# Exploring a minibinder's interface with a winged helix-turn-helix protein

The starting design is a 74-residue minibinder for a winged helix-turn-helix domain-containing protein from Gammaproteobacteria. All structures and outcomes here come from computation, and none has been checked by experiment.

Target sequence: MKKKATPKSSQSRTKNANSVAAQHLRIEEALRANPAGLTTIELVEQYDILRPGSRINEMRWWLGMNIQSVRVSDTTAKGHSHRVVRYVLQPGKWKPSGPAGGNGV

Starting design: MSLEEMMRIIVEQIEKHTSLTVLKIEKTEDELEIKIENKNGKEFTLYLDDELLESFSKDKRIFNNILAMLRLLQ

This is the structural model for those sequences.
Amino acid sequence: MKKKATPKSSQSRTKNANSVAAQHLRIEEALRANPAGLTTIELVEQYDILRPGSRINEMRWWLGMNIQSVRVSDTTAKGHSHRVVRYVLQPGKWKPSGPAGGNGV
Amino acid sequence: MSLEEMMRIIVEQIEKHTSLTVLKIEKTEDELEIKIENKNGKEFTLYLDDELLESFSKDKRIFNNILAMLRLLQ
Repeated sequence: MKKKATPKSSQSRTKNANSVAAQHLRIEEALRANPAGLTTIELVEQYDILRPGSRINEMRWWLGMNIQSVRVSDTTAKGHSHRVVRYVLQPGKWKPSGPAGGNGV
Repeated sequence: MSLEEMMRIIVEQIEKHTSLTVLKIEKTEDELEIKIENKNGKEFTLYLDDELLESFSKDKRIFNNILAMLRLLQ
């Protein structure tokens, strides 16, 4: 199949591709495909997530997804104080012990 | 499970299931710090906060994702 005129429809789809809901689906799909997790930079650069921290917070608190943050530092490189956060999807529901996560039950 | 037991299990899981070597494991005020070395001599430090450690003490399968991540570093 050659170049069809459908690309014009694809252009209008660009905004829908970056909606919050679309980003949530992309992050979920990405994290399920990457059990080792993804960094903030990887989410931005490889999956077009504009504000990964905000999106992850929404997925935790609004969607109940158990996404954990793991911090890693490269201690042999110069600037080893740079901690990178990896987001890892785990089984179960988001249940932080903080005030907002007290579940209210 | 005691912190000491948890630390021993974590070291065992890492060295049993990856090619990484654990150089040091130490609990600080807010985090468990785990210094590891891969085959090329490159060193990384993993920081597991208390919330994650509490989850691990209740369900050891949570560490499977950590192991998958560590395999990227080996």

The binder's third strand runs alongside a target strand, with binder T45 and Y47 making backbone hydrogen bonds to target S73 and R71. Its third helix covers target A36, V70, V72, R86 and V88, and the preceding loop reaches target Q90. Binder E31 and K42 add salt bridges.

Each design is compared with the parent sequence, meaning the best one so far. All replacements are in the binder.

## Design 1

Problem: S55, in the second helix, has no consistent contact with the target. What does S55→N do?

Solution: It is predicted to boost binding. N55 just grazes target Q68, too slight a contact to explain the gain. N55 joins the parent sequence.

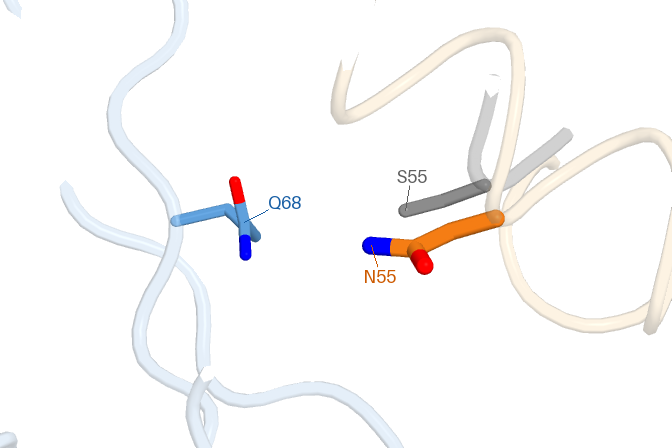
S55→N beside target Q68, with the old side chain gray, the new one orange and target residues blue. The close-ups each come from a single predicted structure, whose polar contacts are dashed; only those that persist from model to model count as bonds in the text.

## Design 2

Problem: M69, in the third helix, rests against target A36, V70 and R86. How does M69→K fare?

Solution: This is expected to be a much weaker binder, and it has no reliable docked position. Lysine probably brings an unwelcome positive charge into a largely nonpolar patch bordered by an arginine. M69 stays.

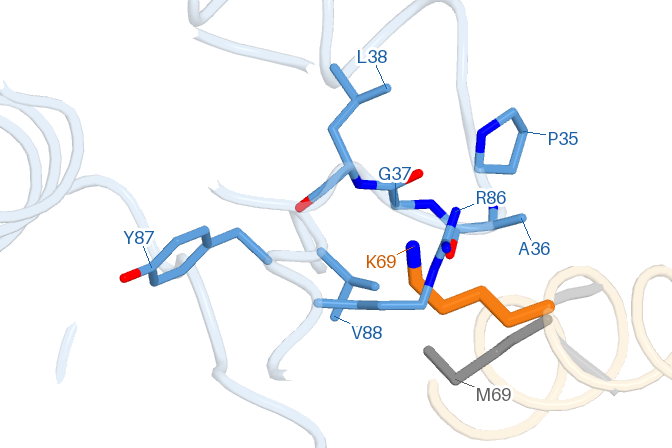
M69→K laid onto the earlier design's pose, near target A36, R86 and V88.

## Design 3

Problem: What happens with M69→H, at the same site against target A36, V70 and R86?

Solution: The modelled interaction gets far weaker, and the placement is uncertain. A rigid, polar ring likely cannot follow this surface as flexible, nonpolar methionine does. The parent sequence stands.

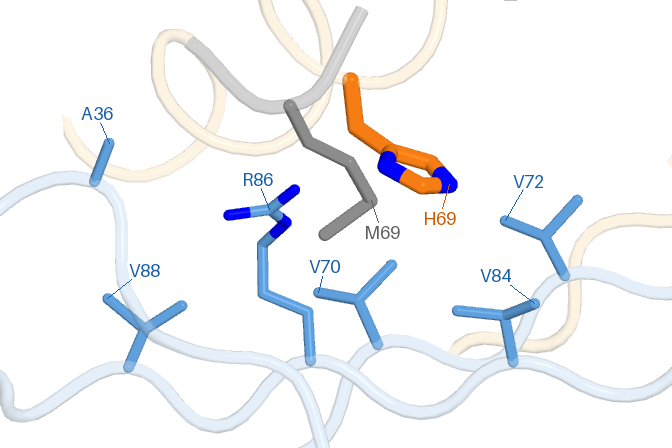
M69→H among target A36, V70, V72 and R86.

## Design 4

Problem: On the third strand, L46 touches target V72, while Y47 pairs with the backbone of target R71 and lies against R71 and S73. In the third helix, N65 hydrogen-bonds to target Q90 and the P35 backbone and touches V88. What follows from L46→Y/Y47→M/N65→E?

Solution: The design scores below the parent sequence and is dropped. No dependable complex emerges. Both the strand and the helix are altered, so no single replacement can be blamed.

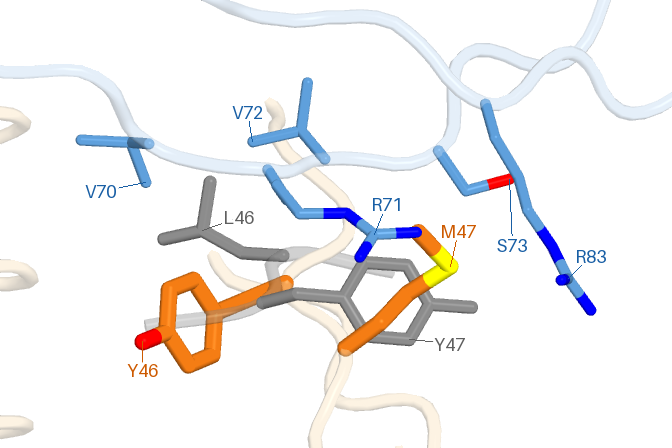
L46→Y and Y47→M beside target V70 to S73 and R83.

## Design 5

Problem: Strand residue E43 hydrogen-bonds through the backbone with target T75 and touches T76. Y47 lies along target R71 and S73, and E51, in the second helix, brushes target Q68 and K95. How does E43→Y/Y47→Q/E51→Y compare?

Solution: It is strongly disfavored by the calculation and discarded. Its docking is unresolved. Losing the ring at position 47 may contribute, but the effects cannot be separated.

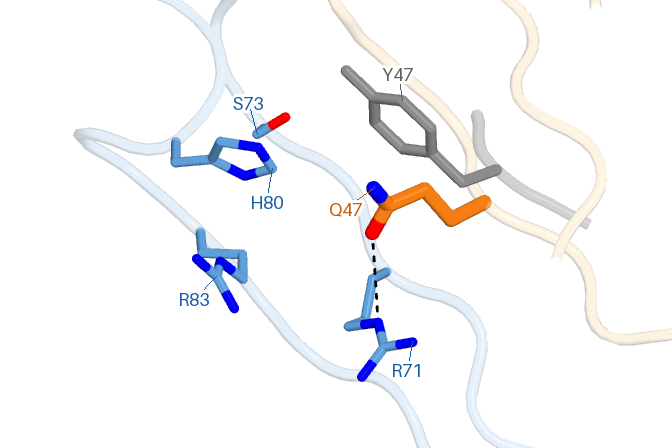
Y47→Q near target R71, S73, H80 and R83.

## Design 6

Problem: L72, in the third helix, leans on target A36. What is the effect of L72→D?

Solution: It is predicted to diminish binding, leaving the binder's position in doubt. Aspartate is short, charged and a poor helix former, so it probably makes a poor cover for alanine's methyl group. L72 is retained.

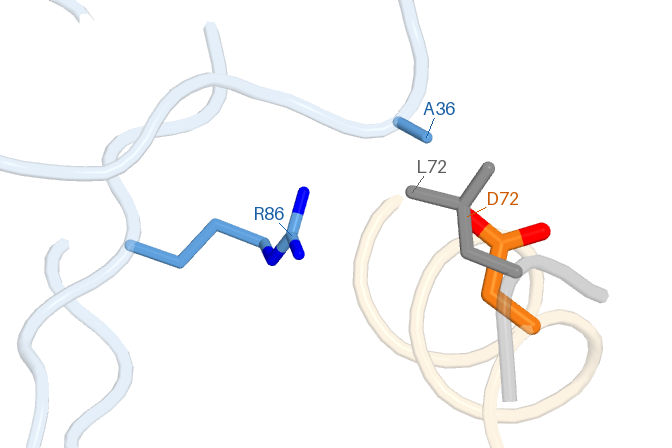
L72→D near target A36 and R86.

## Design 7

Problem: Strand residue L46 meets target V72. What does L46→W do?

Solution: The design scores far below the parent sequence, with no trustworthy arrangement of the two chains. The bulky indole may crowd the paired strands or the binder's own core. L46 stays.

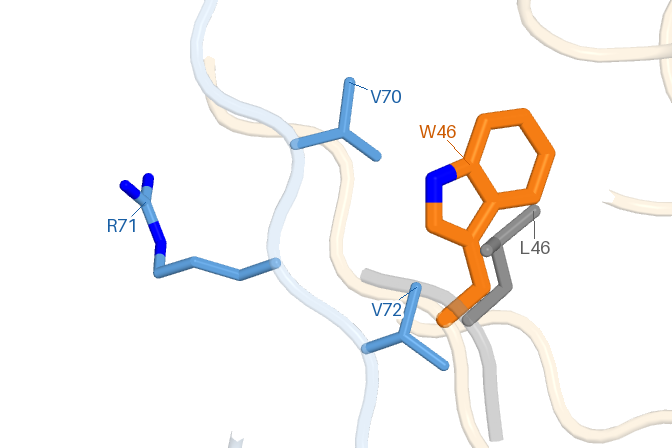
L46→W beside target V70, R71 and V72.

## Design 8

Problem: L73, near the end of the third helix, only skims target V72. How does L73→Y fare?

Solution: This is expected to be a stronger binder. Y73 settles against target V72, suggesting that its longer reach covers more of this nonpolar side chain. Binder E43 loses a hydrogen bond to target T75 and its contact with T76, evidently a tolerable cost. Y73 is carried forward.

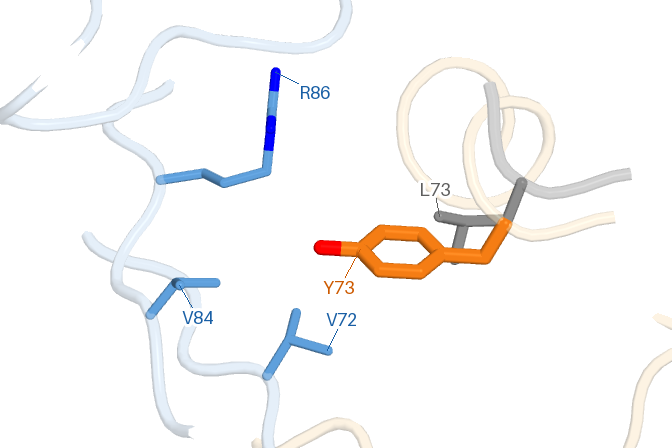
L73→Y near target V72, V84 and R86.

## Design 9

Problem: Strand residue F44 lightly touches target V72 to D74, and E51 grazes target Q68 and W94 to S97. N65 hydrogen-bonds to the target's P35 backbone and contacts V88. What comes of F44→H/E51→D/N65→W?

Solution: The modelled interaction gets weaker, so the parent sequence stands. H44 hydrogen-bonds to target D74, and D51 to target S97 and the G102 backbone. W65 bonds to the target's A36 backbone and spreads over A36, Q68 to V70 and V88.

Other contacts form too, but binder I62 loses its hydrogen bond to target Q90, and binder A68 and M69 leave target A36. Tryptophan may be displacing the helix, though it is not tested alone. New contacts need not make up for those they disrupt.

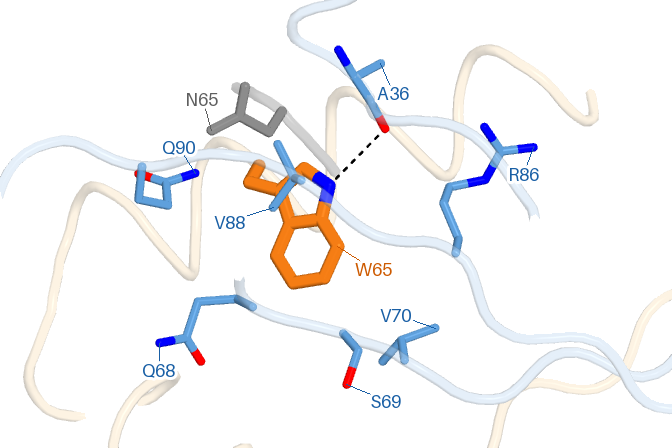
N65→W among target A36, Q68, V70, V88 and Q90.

## Design 10

Problem: Loop residue I62 lies against target Q90 and hydrogen-bonds to it through the backbone. What does I62→T do?

Solution: The calculation disfavors it, and I62 stays. T62 keeps only a faint contact with target Q90, and binder N65 loses its bond to the target's P35 backbone. The shorter side chain may let the loop and adjoining helix slip.

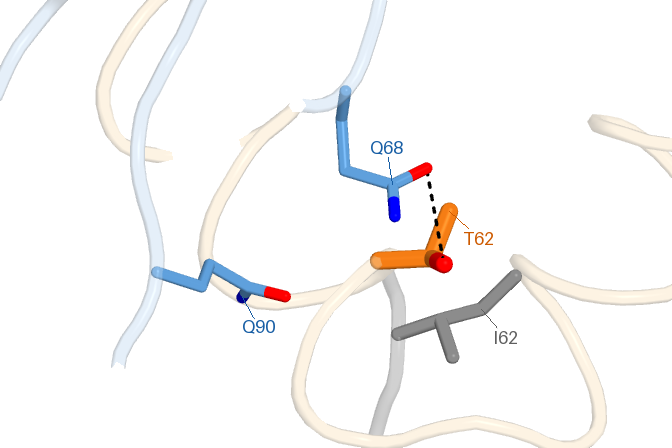
I62→T near target Q68 and Q90, with the old binder laid onto the new pose.

## Design 11

Problem: Y47 pairs with the backbone of target R71 and rests along R71 and S73. What happens with Y47→V?

Solution: It is predicted to diminish binding sharply, and no convincing complex forms. Valine suits strands and has the same backbone groups, so the loss probably reflects tyrosine's side chain, whose broad ring can lie along an arginine. Y47 remains.

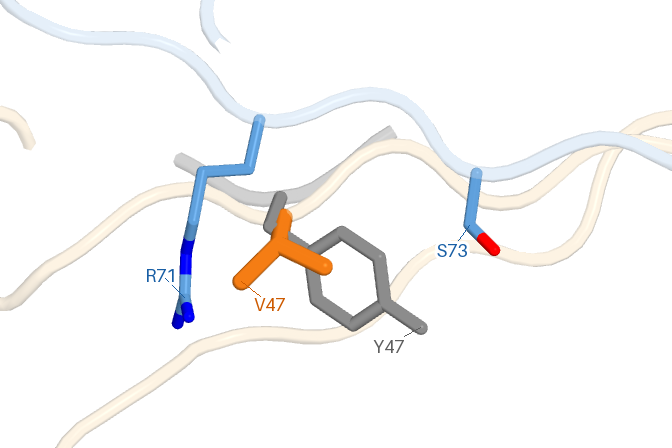
Y47→V beside target R71 and S73.

## Design 12

Problem: In the third helix, N65 engages target P35 and V88, M69 contacts target A36, V70, V72 and R86, and Y73 covers target V72. How does N65→D/M69→L/Y73→K compare?

Solution: It scores far below the parent sequence and is set aside. Its placement is unreliable. Aspartate cannot donate asparagine's side-chain hydrogen bond, leucine is branched and lysine adds charge beside a valine; any of these could be responsible.

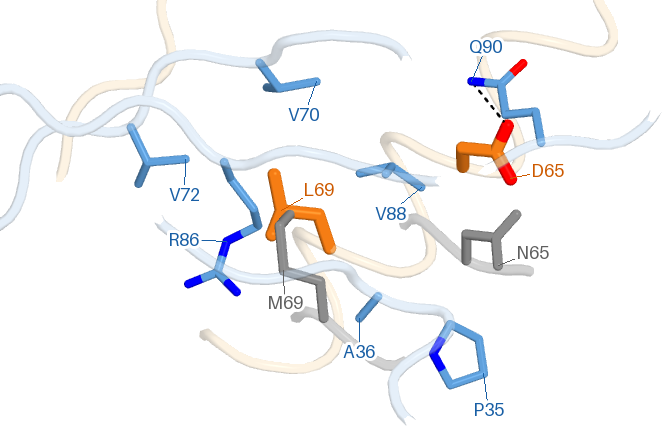
N65→D and M69→L near target P35, A36, V70, R86 and V88.

## Design 13

Problem: F44, on the third strand, makes glancing contact with target V72, S73 and D74. What is the effect of F44→L?

Solution: Predicted binding is essentially unchanged. L44 rests against target V72 and D74, and binder L46 and L52 gain contacts with target V72 and Q68, respectively. Binder Y47 loses touch with target S73. These shifts seem to balance, and F44 is kept.

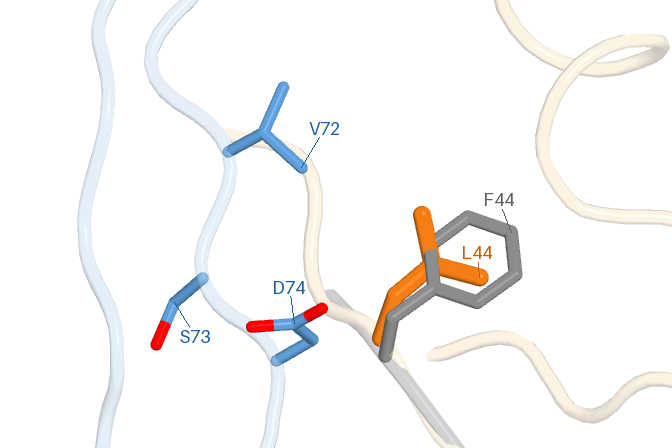
F44→L beside target V72, S73 and D74.

## Design 14

Problem: In the current parent sequence, L46 sits against target V70. What does L46→D do?

Solution: This is expected to be a much weaker binder, with no settled docking. Burying a carboxylate beside valine is likely costly. Together with the tryptophan result, this suggests that both size and nonpolar character matter. L46 stays.

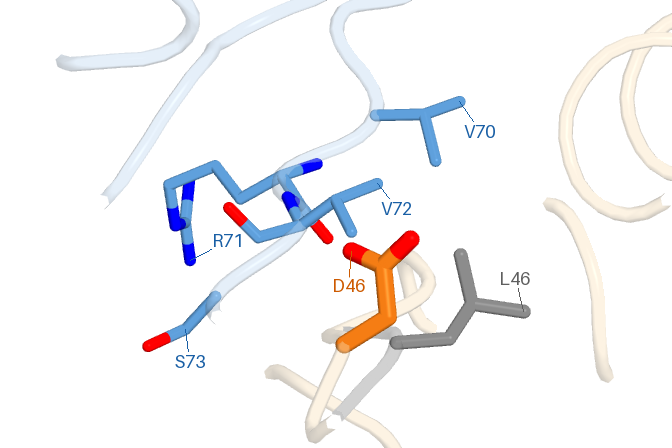
L46→D laid onto the earlier design's pose, beside target V70 to S73.

## Design 15

Problem: N65 hydrogen-bonds to the target's P35 backbone and touches V88. How does N65→H fare?

Solution: The modelled interaction gets far weaker, and the binder cannot be placed with confidence. Histidine can donate a hydrogen bond, but its ring probably does not fit where the small amide does. N65 is retained.

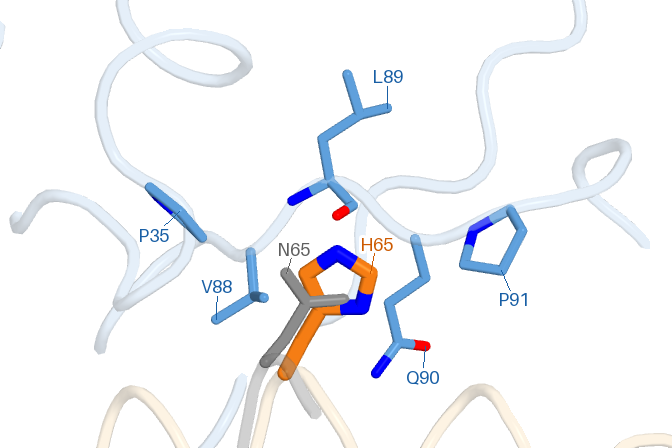
N65→H near target P35, V88 and Q90.

## Design 16

Problem: E51, in the second helix, only brushes target Q68 and W94 to S97. What follows from E51→N?

Solution: The design is favored by the calculation. N51 hydrogen-bonds to target Q68. Its neutral amide can both donate and accept, which may turn a loose contact into a well-placed one. N51 enters the parent sequence.

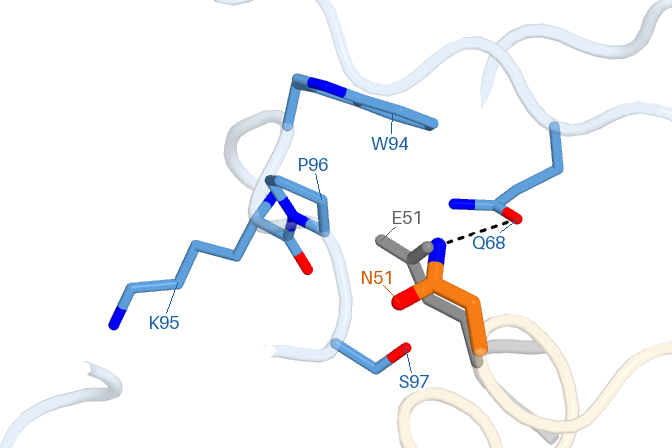
E51→N near target Q68 and W94 to S97.

## Design 17

Problem: L52, in the second helix, touches target Q68. In the loop, R61 has no lasting target contact, while I62 lies against target Q90 and hydrogen-bonds to it through the backbone. What does L52→I/R61→F/I62→E do?

Solution: It is predicted to boost binding, and all three replacements are kept. I52 still meets target Q68, F61 lies against target Q68 and Q90, and E62 preserves the backbone bond to Q90 while touching target P91. Binder N65, I66 and A68 gain contacts with target Q90, V70 and P35, respectively. The loop and helix may seat more snugly, but no one replacement can be credited.

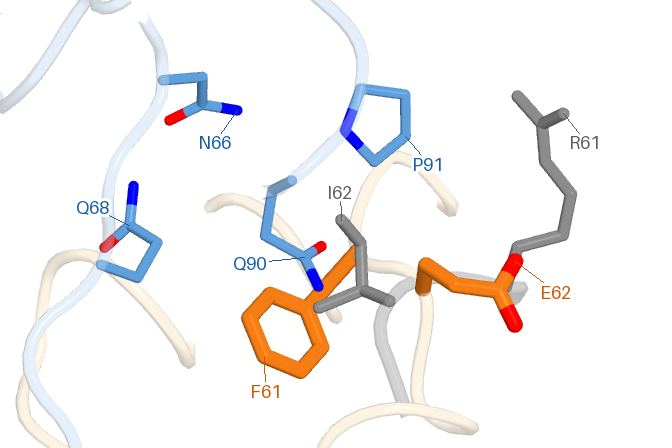
R61→F and I62→E near target Q68, Q90 and P91.

## What this target wants from a binder

Design 17 is the best overall, carrying E51→N/L52→I/S55→N/R61→F/I62→E/L73→Y. It scores far above the starting design, and its interface is modelled with confidence.

Final design: MSLEEMMRIIVEQIEKHTSLTVLKIEKTEDELEIKIENKNGKEFTLYLDDNILENFSKDKFEFNNILAMLRLYQ

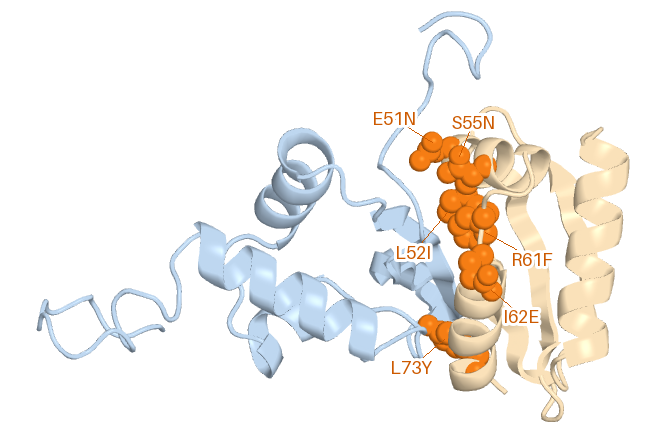
The final complex, with the target pale blue, the binder pale orange and side chains that differ from the start as orange spheres.

Along the strand, the predictions favor backbone pairing of binder T45 and Y47 with target S73 and R71, tyrosine at 47 and a medium-sized nonpolar residue at 46. Position 44 accepts phenylalanine or leucine. Binder E31 keeps a salt bridge to target R83.

In the third helix, they favor a small amide at 65 to bond with the target's P35 backbone, flexible methionine at 69 over target A36 and V70, leucine at 72 against target A36, and tyrosine at 73 against target V72.

Around target Q68 and Q90, they favor asparagine at 51 and a loop that keeps its backbone hydrogen bond at 62. I52, F61 and E62 are supported only as a set, and the benefit of N55 is unexplained.

The calculations argue against lysine or histidine at 69, aspartate at 46 or 72, tryptophan at 46, valine at 47, histidine at 65 and threonine at 62. Overall, they favor preserving the central strand and helix contacts while refining the looser ones around them.